# Substitutions in a minibinder against a four helix bundle protein

The target was a four helix bundle protein.

Target sequence: MQRPERDRKEPTEFNVIVKAKDLVKHTFTITNSTERYPKKYRFTLVNRIQDKAVDIYECVLEANELDLRDAQEYRQRQKLQAKALTYCKELLFFIELSQEMGFISMSSCEYWSKLALEVKYMTTAWKKRDKTRA

Starting binder sequence: SFKEEAQELARRIKDGELTHDEAKEAIFKLLIKILNSEESARNEKTIRFLARLNKYVSKKDAEDDAEEDQ

The structures and binding effects described here all came from computation, not measurement.

## 1. Leucine in place of Ser40

With leucine in place of Ser40, on binder helix 3, the complex was predicted to form far less readily. The serine had hydrogen-bonded to target Lys21 and made a backbone hydrogen bond with target Tyr57. The variant could not be placed reliably on the target, perhaps because leucine was too bulky for this spot. The starting design remained the parent.

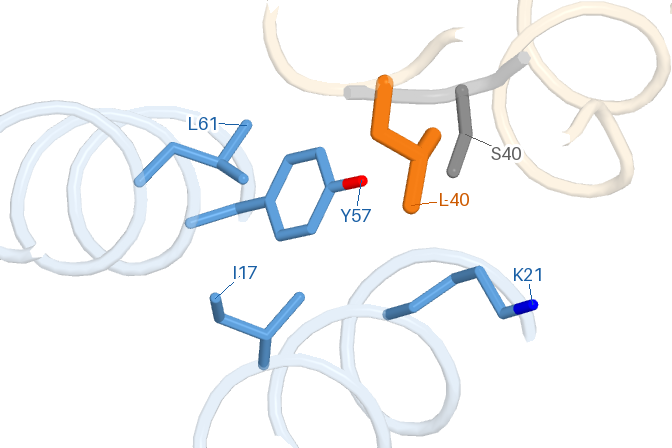
Leucine (orange) in place of binder Ser40 (gray), with target Ile17, Lys21, Tyr57 and Leu61 in blue. Throughout, dashed lines are the polar contacts of just the one model drawn; some don't hold up in repeat predictions, and the text doesn't count them.

## 2. Glutamate in place of Asp61

What glutamate in place of Asp61 did to predicted binding was strengthen it. Late in helix 3, the aspartate had rested against target Lys39 and formed a salt bridge with it. Glutamate kept those contacts and also paired with target Arg42, probably because its extra methylene let the carboxylate reach further across this basic patch. This variant became the parent.

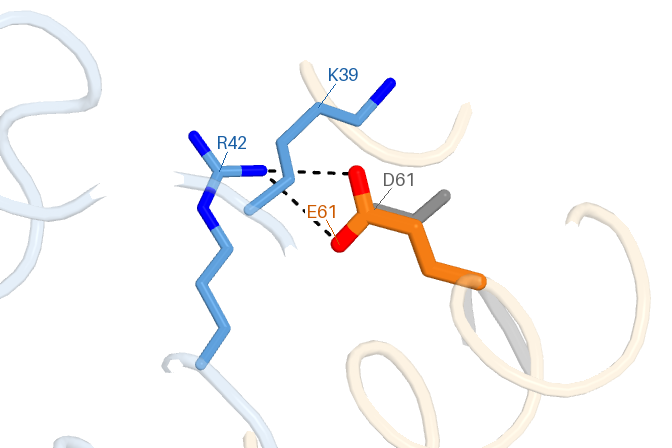
Glutamate in place of binder Asp61, with target Lys39 and Arg42.

## 3. Arginine in place of Ala51

The binder bearing arginine in place of Ala51 was predicted to engage the target far less tightly than the parent, and was dropped. The alanine, on helix 3, had only grazed target Phe28 and Val54. Arginine lay against target Asp51 and Val54, hydrogen-bonded to the backbone of Asp51, and formed salt bridges with Asp51, Asp55 and Glu58.

Those acids, however, already partnered binder Arg48, which now lost its bridge to Asp51, and the packing of binder Leu35 and Glu44 shifted too. A second arginine may have crowded a patch that was already satisfied.

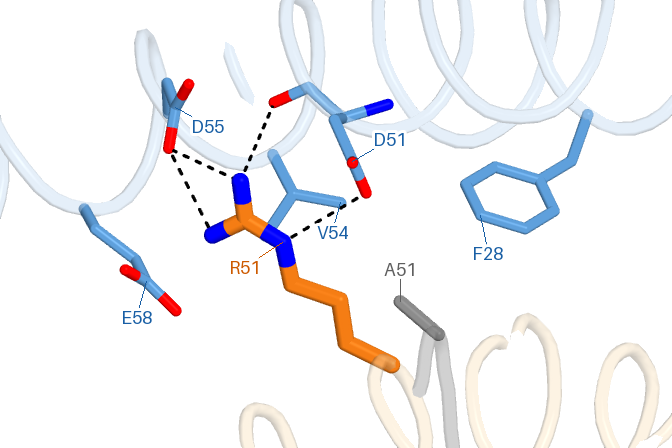
Arginine in place of binder Ala51, with target Phe28, Asp51, Val54, Asp55 and Glu58.

## 4. Tyrosine in place of Glu44, methionine in place of Ile47

Tyrosine in place of Glu44 and methionine in place of Ile47, both on helix 3, together weakened predicted binding. Tyrosine removed a like-charge approach to target Glu58, kept the packing against target Glu58 and Leu61, and extended it to Glu62. Methionine met target Tyr57 as isoleucine had. These contacts did not explain the loss, and neither substitution could be singled out. The parent stayed.

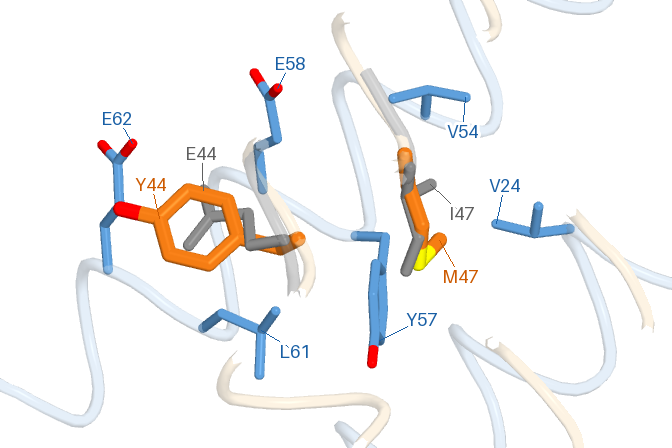
Tyrosine in place of binder Glu44 and methionine in place of Ile47, with target Tyr57, Glu58, Leu61 and Glu62 among the residues drawn.

## 5. Aspartate in place of Leu31

Aspartate in place of Leu31 was worth a look, because it severely impaired modelled binding. The leucine, on helix 2, had leaned on the ring of target Phe28, and without it no dependable model of the complex emerged. A carboxylate is costly to strip of water and probably made a poor partner for that nonpolar surface. Leucine was retained.

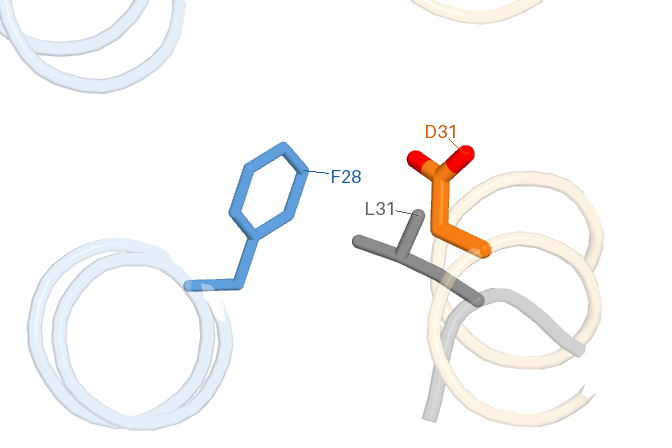
Aspartate in place of binder Leu31, with target Phe28.

## 6. Tyrosine in place of Ser58

Tyrosine in place of Ser58 registered as about neutral for predicted affinity. The serine, on helix 3, had touched target Phe43. Tyrosine spread across target Arg42, Phe43, Val46 and Asn47 and hydrogen-bonded to Asn32, while binder Ser40 picked up a backbone hydrogen bond with target Tyr57. Salt bridges from binder Asp21 to target Arg42 and from binder Glu61 to target Lys39 disappeared, which may have cancelled the gains. The parent was unchanged.

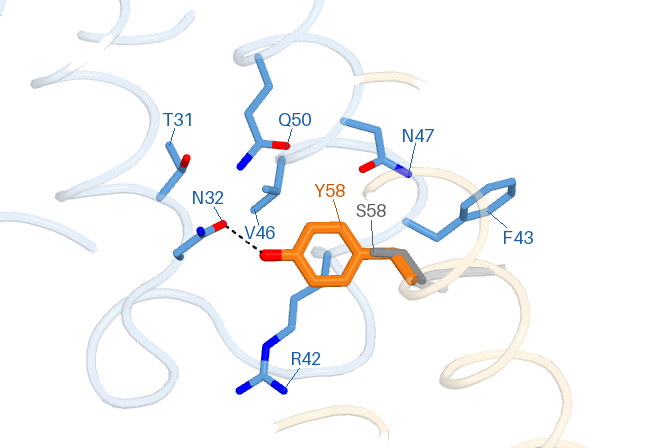
Tyrosine in place of binder Ser58, with target residues including Asn32, Arg42, Phe43, Val46 and Asn47.

## 7. Tryptophan in place of Asn36

With tryptophan in place of Asn36, the complex was expected to form much less readily. The asparagine, on helix 2, had hydrogen-bonded to target Lys25. The variant's position on the target was uncertain, but an indole lacks the amide oxygen that can accept a lysine's hydrogen bond, and it may also have been too large. Asparagine stayed.

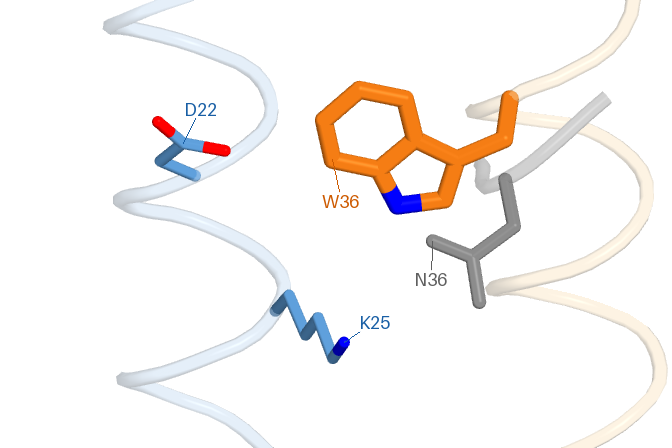
Tryptophan in place of binder Asn36, with target Asp22 and Lys25.

## 8. Valine in place of Ser40, glutamine in place of Ala41

What valine in place of Ser40 and glutamine in place of Ala41 did to computed binding was weaken it sharply. At this end of helix 3, valine traded the serine's hydrogen bonds with target Lys21 and Tyr57 for packing against Lys21. Glutamine settled on target Leu61, which alanine had only brushed, and binder Arg48 stopped packing against target Glu58. As with leucine earlier, bulk at position 40 was a plausible cause, though the glutamine may have contributed. Neither was kept.

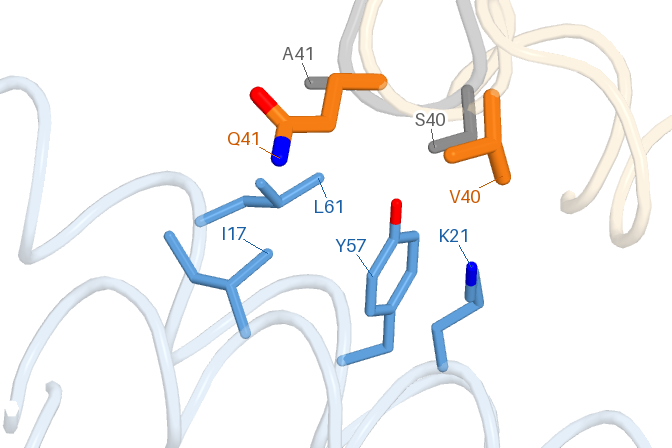
Valine in place of binder Ser40 and glutamine in place of Ala41, with target Ile17, Lys21, Tyr57 and Leu61.

## 9. Methionine in place of Ile32

The binder bearing methionine in place of Ile32 was predicted to engage the target more tightly than the parent. Both side chains reached from helix 2 to lie against target Lys25. Elsewhere, binder Ile47 gained contact with target Val54, and binder Ser40 lost its hydrogen bond to target Lys21. The contacts gave no clear reason, though flexible, unbranched methionine may have fitted the lysine's aliphatic stem better. This became the new parent.

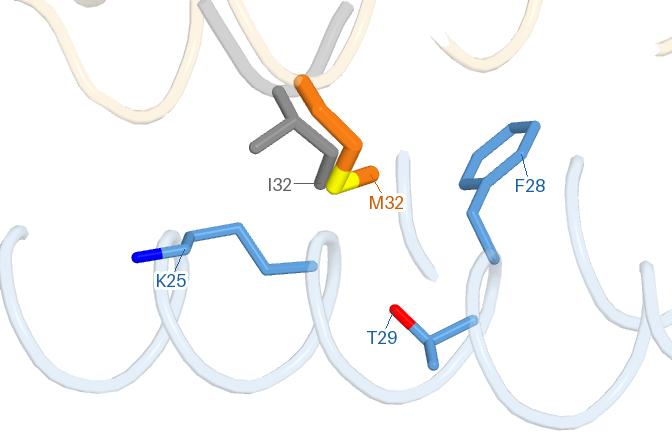
Methionine in place of binder Ile32, with target Lys25, Phe28 and Thr29.

## 10. Lysine in place of Ser58

Lysine in place of Ser58 greatly weakened predicted binding and was discarded. In this parent, serine sat against target Arg42 and Phe43 and hydrogen-bonded to Asn47. Lysine hydrogen-bonded to target Asn47 and Gln50 but gave up that packing, and binder Asp21 and Glu61 both lost their salt bridges to target Arg42. Since the bulky tyrosine had been tolerated here, positive charge near Arg42 seemed a likelier cause than size.

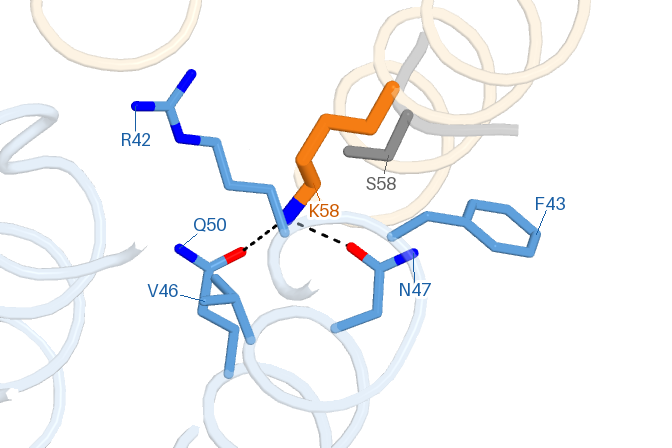
Lysine in place of binder Ser58, with target Arg42, Phe43, Val46, Asn47 and Gln50.

## 11. Alanine in place of Lys24, tyrosine in place of Arg48

Alanine in place of Lys24 with tyrosine in place of Arg48 deserved attention, because the pair impaired modelled binding. On helix 2, alanine lost the lysine's contact with target Arg42 and only skimmed Asn32. On helix 3, tyrosine still touched target Val54 but forfeited the arginine's salt bridges to Asp51, Asp55 and Glu58. Target Lys39 also exchanged binder Asp65 for Asp21 as a partner. The lost charge pairing at position 48 was a reasonable suspect, though it was not tested alone. The parent stood.

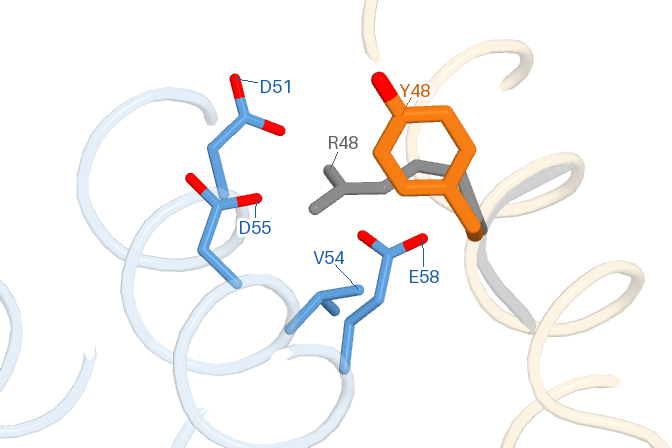
Tyrosine in place of binder Arg48, with target Asp51, Val54, Asp55 and Glu58.

## 12. Isoleucine in place of Leu31, alanine in place of Ser40

Isoleucine in place of Leu31 with alanine in place of Ser40 registered as a gain in predicted affinity. Isoleucine preserved the nonpolar contact with target Phe28. Alanine gave up the serine's hydrogen bond to target Tyr57, making only glancing contact there and at Lys21, and binder Ile47 came away from target Val54 and Tyr57. The contacts did not account for the gain, and neither substitution could claim it alone. Still, smallness seemed to matter more than a hydroxyl at position 40. Both were carried forward.

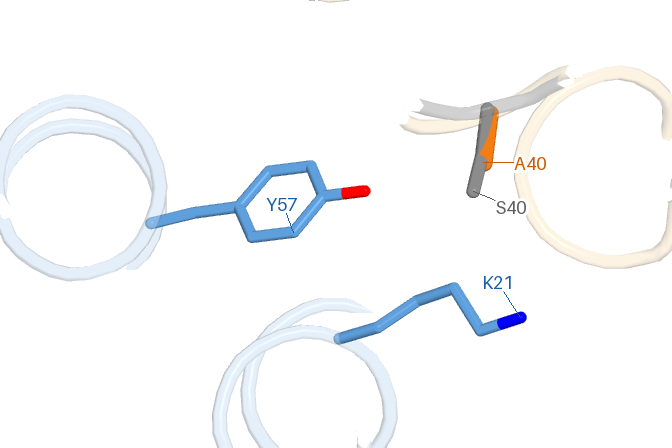
Alanine in place of binder Ser40, with target Lys21 and Tyr57.

## 13. Methionine in place of Arg48, tyrosine in place of Asp65

With methionine in place of Arg48 and tyrosine in place of Asp65, both on helix 3, the complex was predicted to form far less readily. Methionine kept the packing against target Val54 and Glu58 but none of the salt bridges. Tyrosine lost the aspartate's bridge to target Lys39 and found no lasting partner. A backbone hydrogen bond between binder Ala41 and target Tyr57 also went. Removing complementary charge at both sites probably drove the loss, in unknown shares. Neither was adopted.

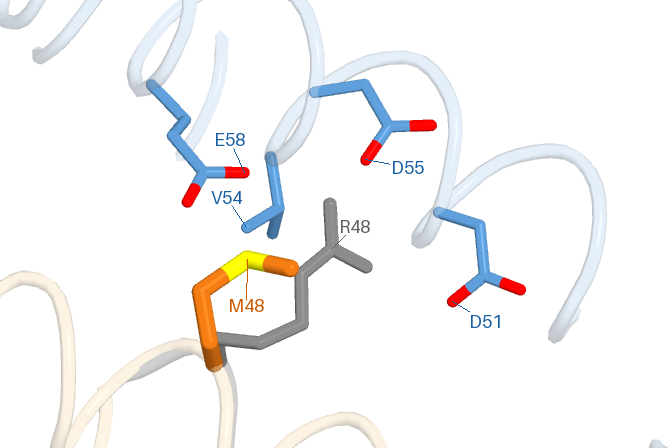
Methionine in place of binder Arg48, with target Asp51, Val54, Asp55 and Glu58.

## 14. Arginine in place of Phe28

What arginine in place of binder Phe28 did to computed binding was weaken it. The phenylalanine, on helix 2, had covered the target's own Phe28, Thr29 and Asn32; arginine kept only Phe28 and Thr29. Among other shifts, binder Asp21 and Lys24 lost hold of target Arg42. An aromatic ring probably suited this uncharged surface better than a guanidinium did. Phenylalanine stayed.

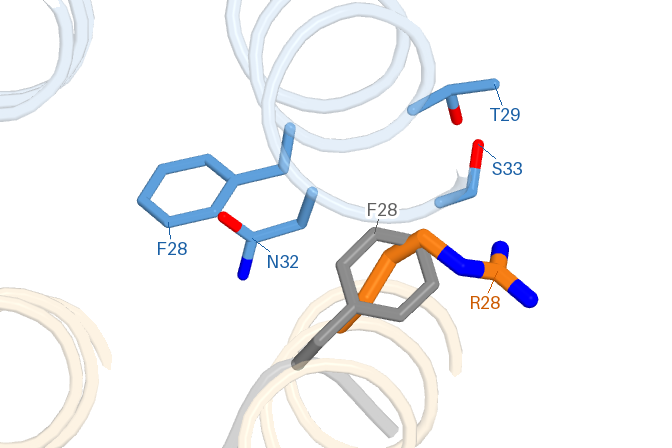
Arginine in place of binder Phe28, with target Phe28, Thr29, Asn32 and Ser33.

## 15. Threonine in place of Lys24, lysine in place of Arg48

The binder bearing threonine in place of Lys24 and lysine in place of Arg48 was predicted to engage the target about as tightly as the parent. Threonine maintained the contact with target Arg42. Lysine still lay against target Val54 and Glu58 and bridged to Asp55 and Glu58, missing only Asp51. Set beside the tyrosine and methionine variants, this suggested that positive charge was the main need at position 48, although each carried a second substitution. The parent was retained.

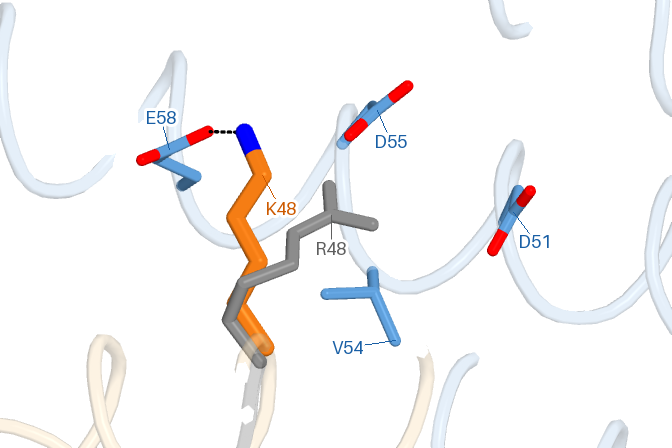
Lysine in place of binder Arg48, with target Asp51, Val54, Asp55 and Glu58.

## 16. Tryptophan in place of Glu25

Tryptophan in place of Glu25 weakened predicted binding drastically and was not kept. The glutamate, on helix 2, had scarcely reached target Asn32, yet the variant gave no trustworthy arrangement of the complex. So slight a contact could not explain the loss; a large ring may have fitted poorly at the rim of the interface.

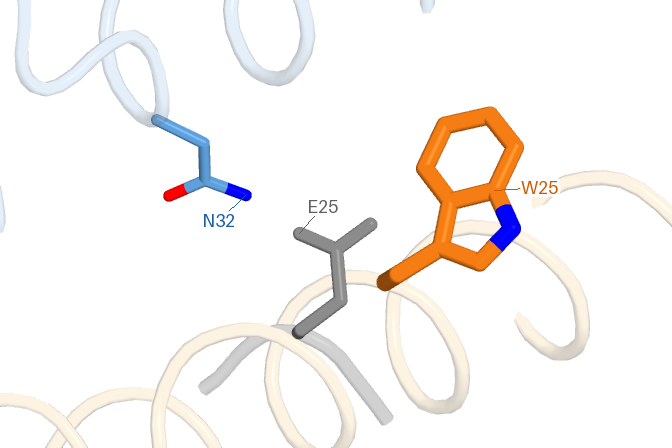
Tryptophan in place of binder Glu25, with target Asn32.

## The best design and what the target wants

The best design was variant 12, carrying Ile31, Met32, Ala40 and Glu61. It was predicted to bind far better than the starting design, with a confidently modelled interface.

Final binder sequence: SFKEEAQELARRIKDGELTHDEAKEAIFKLIMKILNSEEAARNEKTIRFLARLNKYVSKKEAEDDAEEDQ

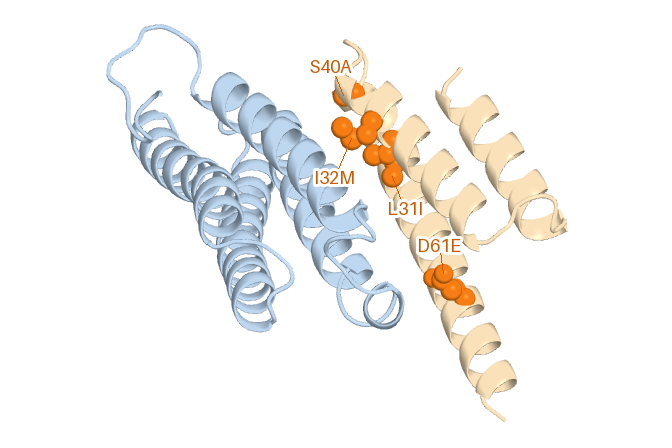
The final complex, with the target pale blue, the binder pale orange and the side chains that differ from the start as orange spheres.

On binder helix 2, the predictions favored nonpolar side chains: Phe28 and Ile31 against target Phe28, and Met32 against target Lys25, with Asn36 hydrogen-bonding to that lysine. Binder Leu35 extended this surface but was never varied.

On helix 3, they favored complementary charge: arginine or lysine at position 48 facing target Asp55 and Glu58, and glutamate at 61 reaching target Lys39 and Arg42. Binder Asp65, and Asp21 from helix 2, also paired with that basic patch. Binder Asn54, Lys55 and Lys59 made further contacts whose importance went untested. Small residues did best at 40 and 51, and position 58 accepted serine or tyrosine.

The predictions argued against aspartate at 31, tryptophan at 25 or 36, positive charge at 28, 51 or 58, and probably a neutral residue at 48. They also gave no reward for new contacts that came at the expense of existing salt bridges.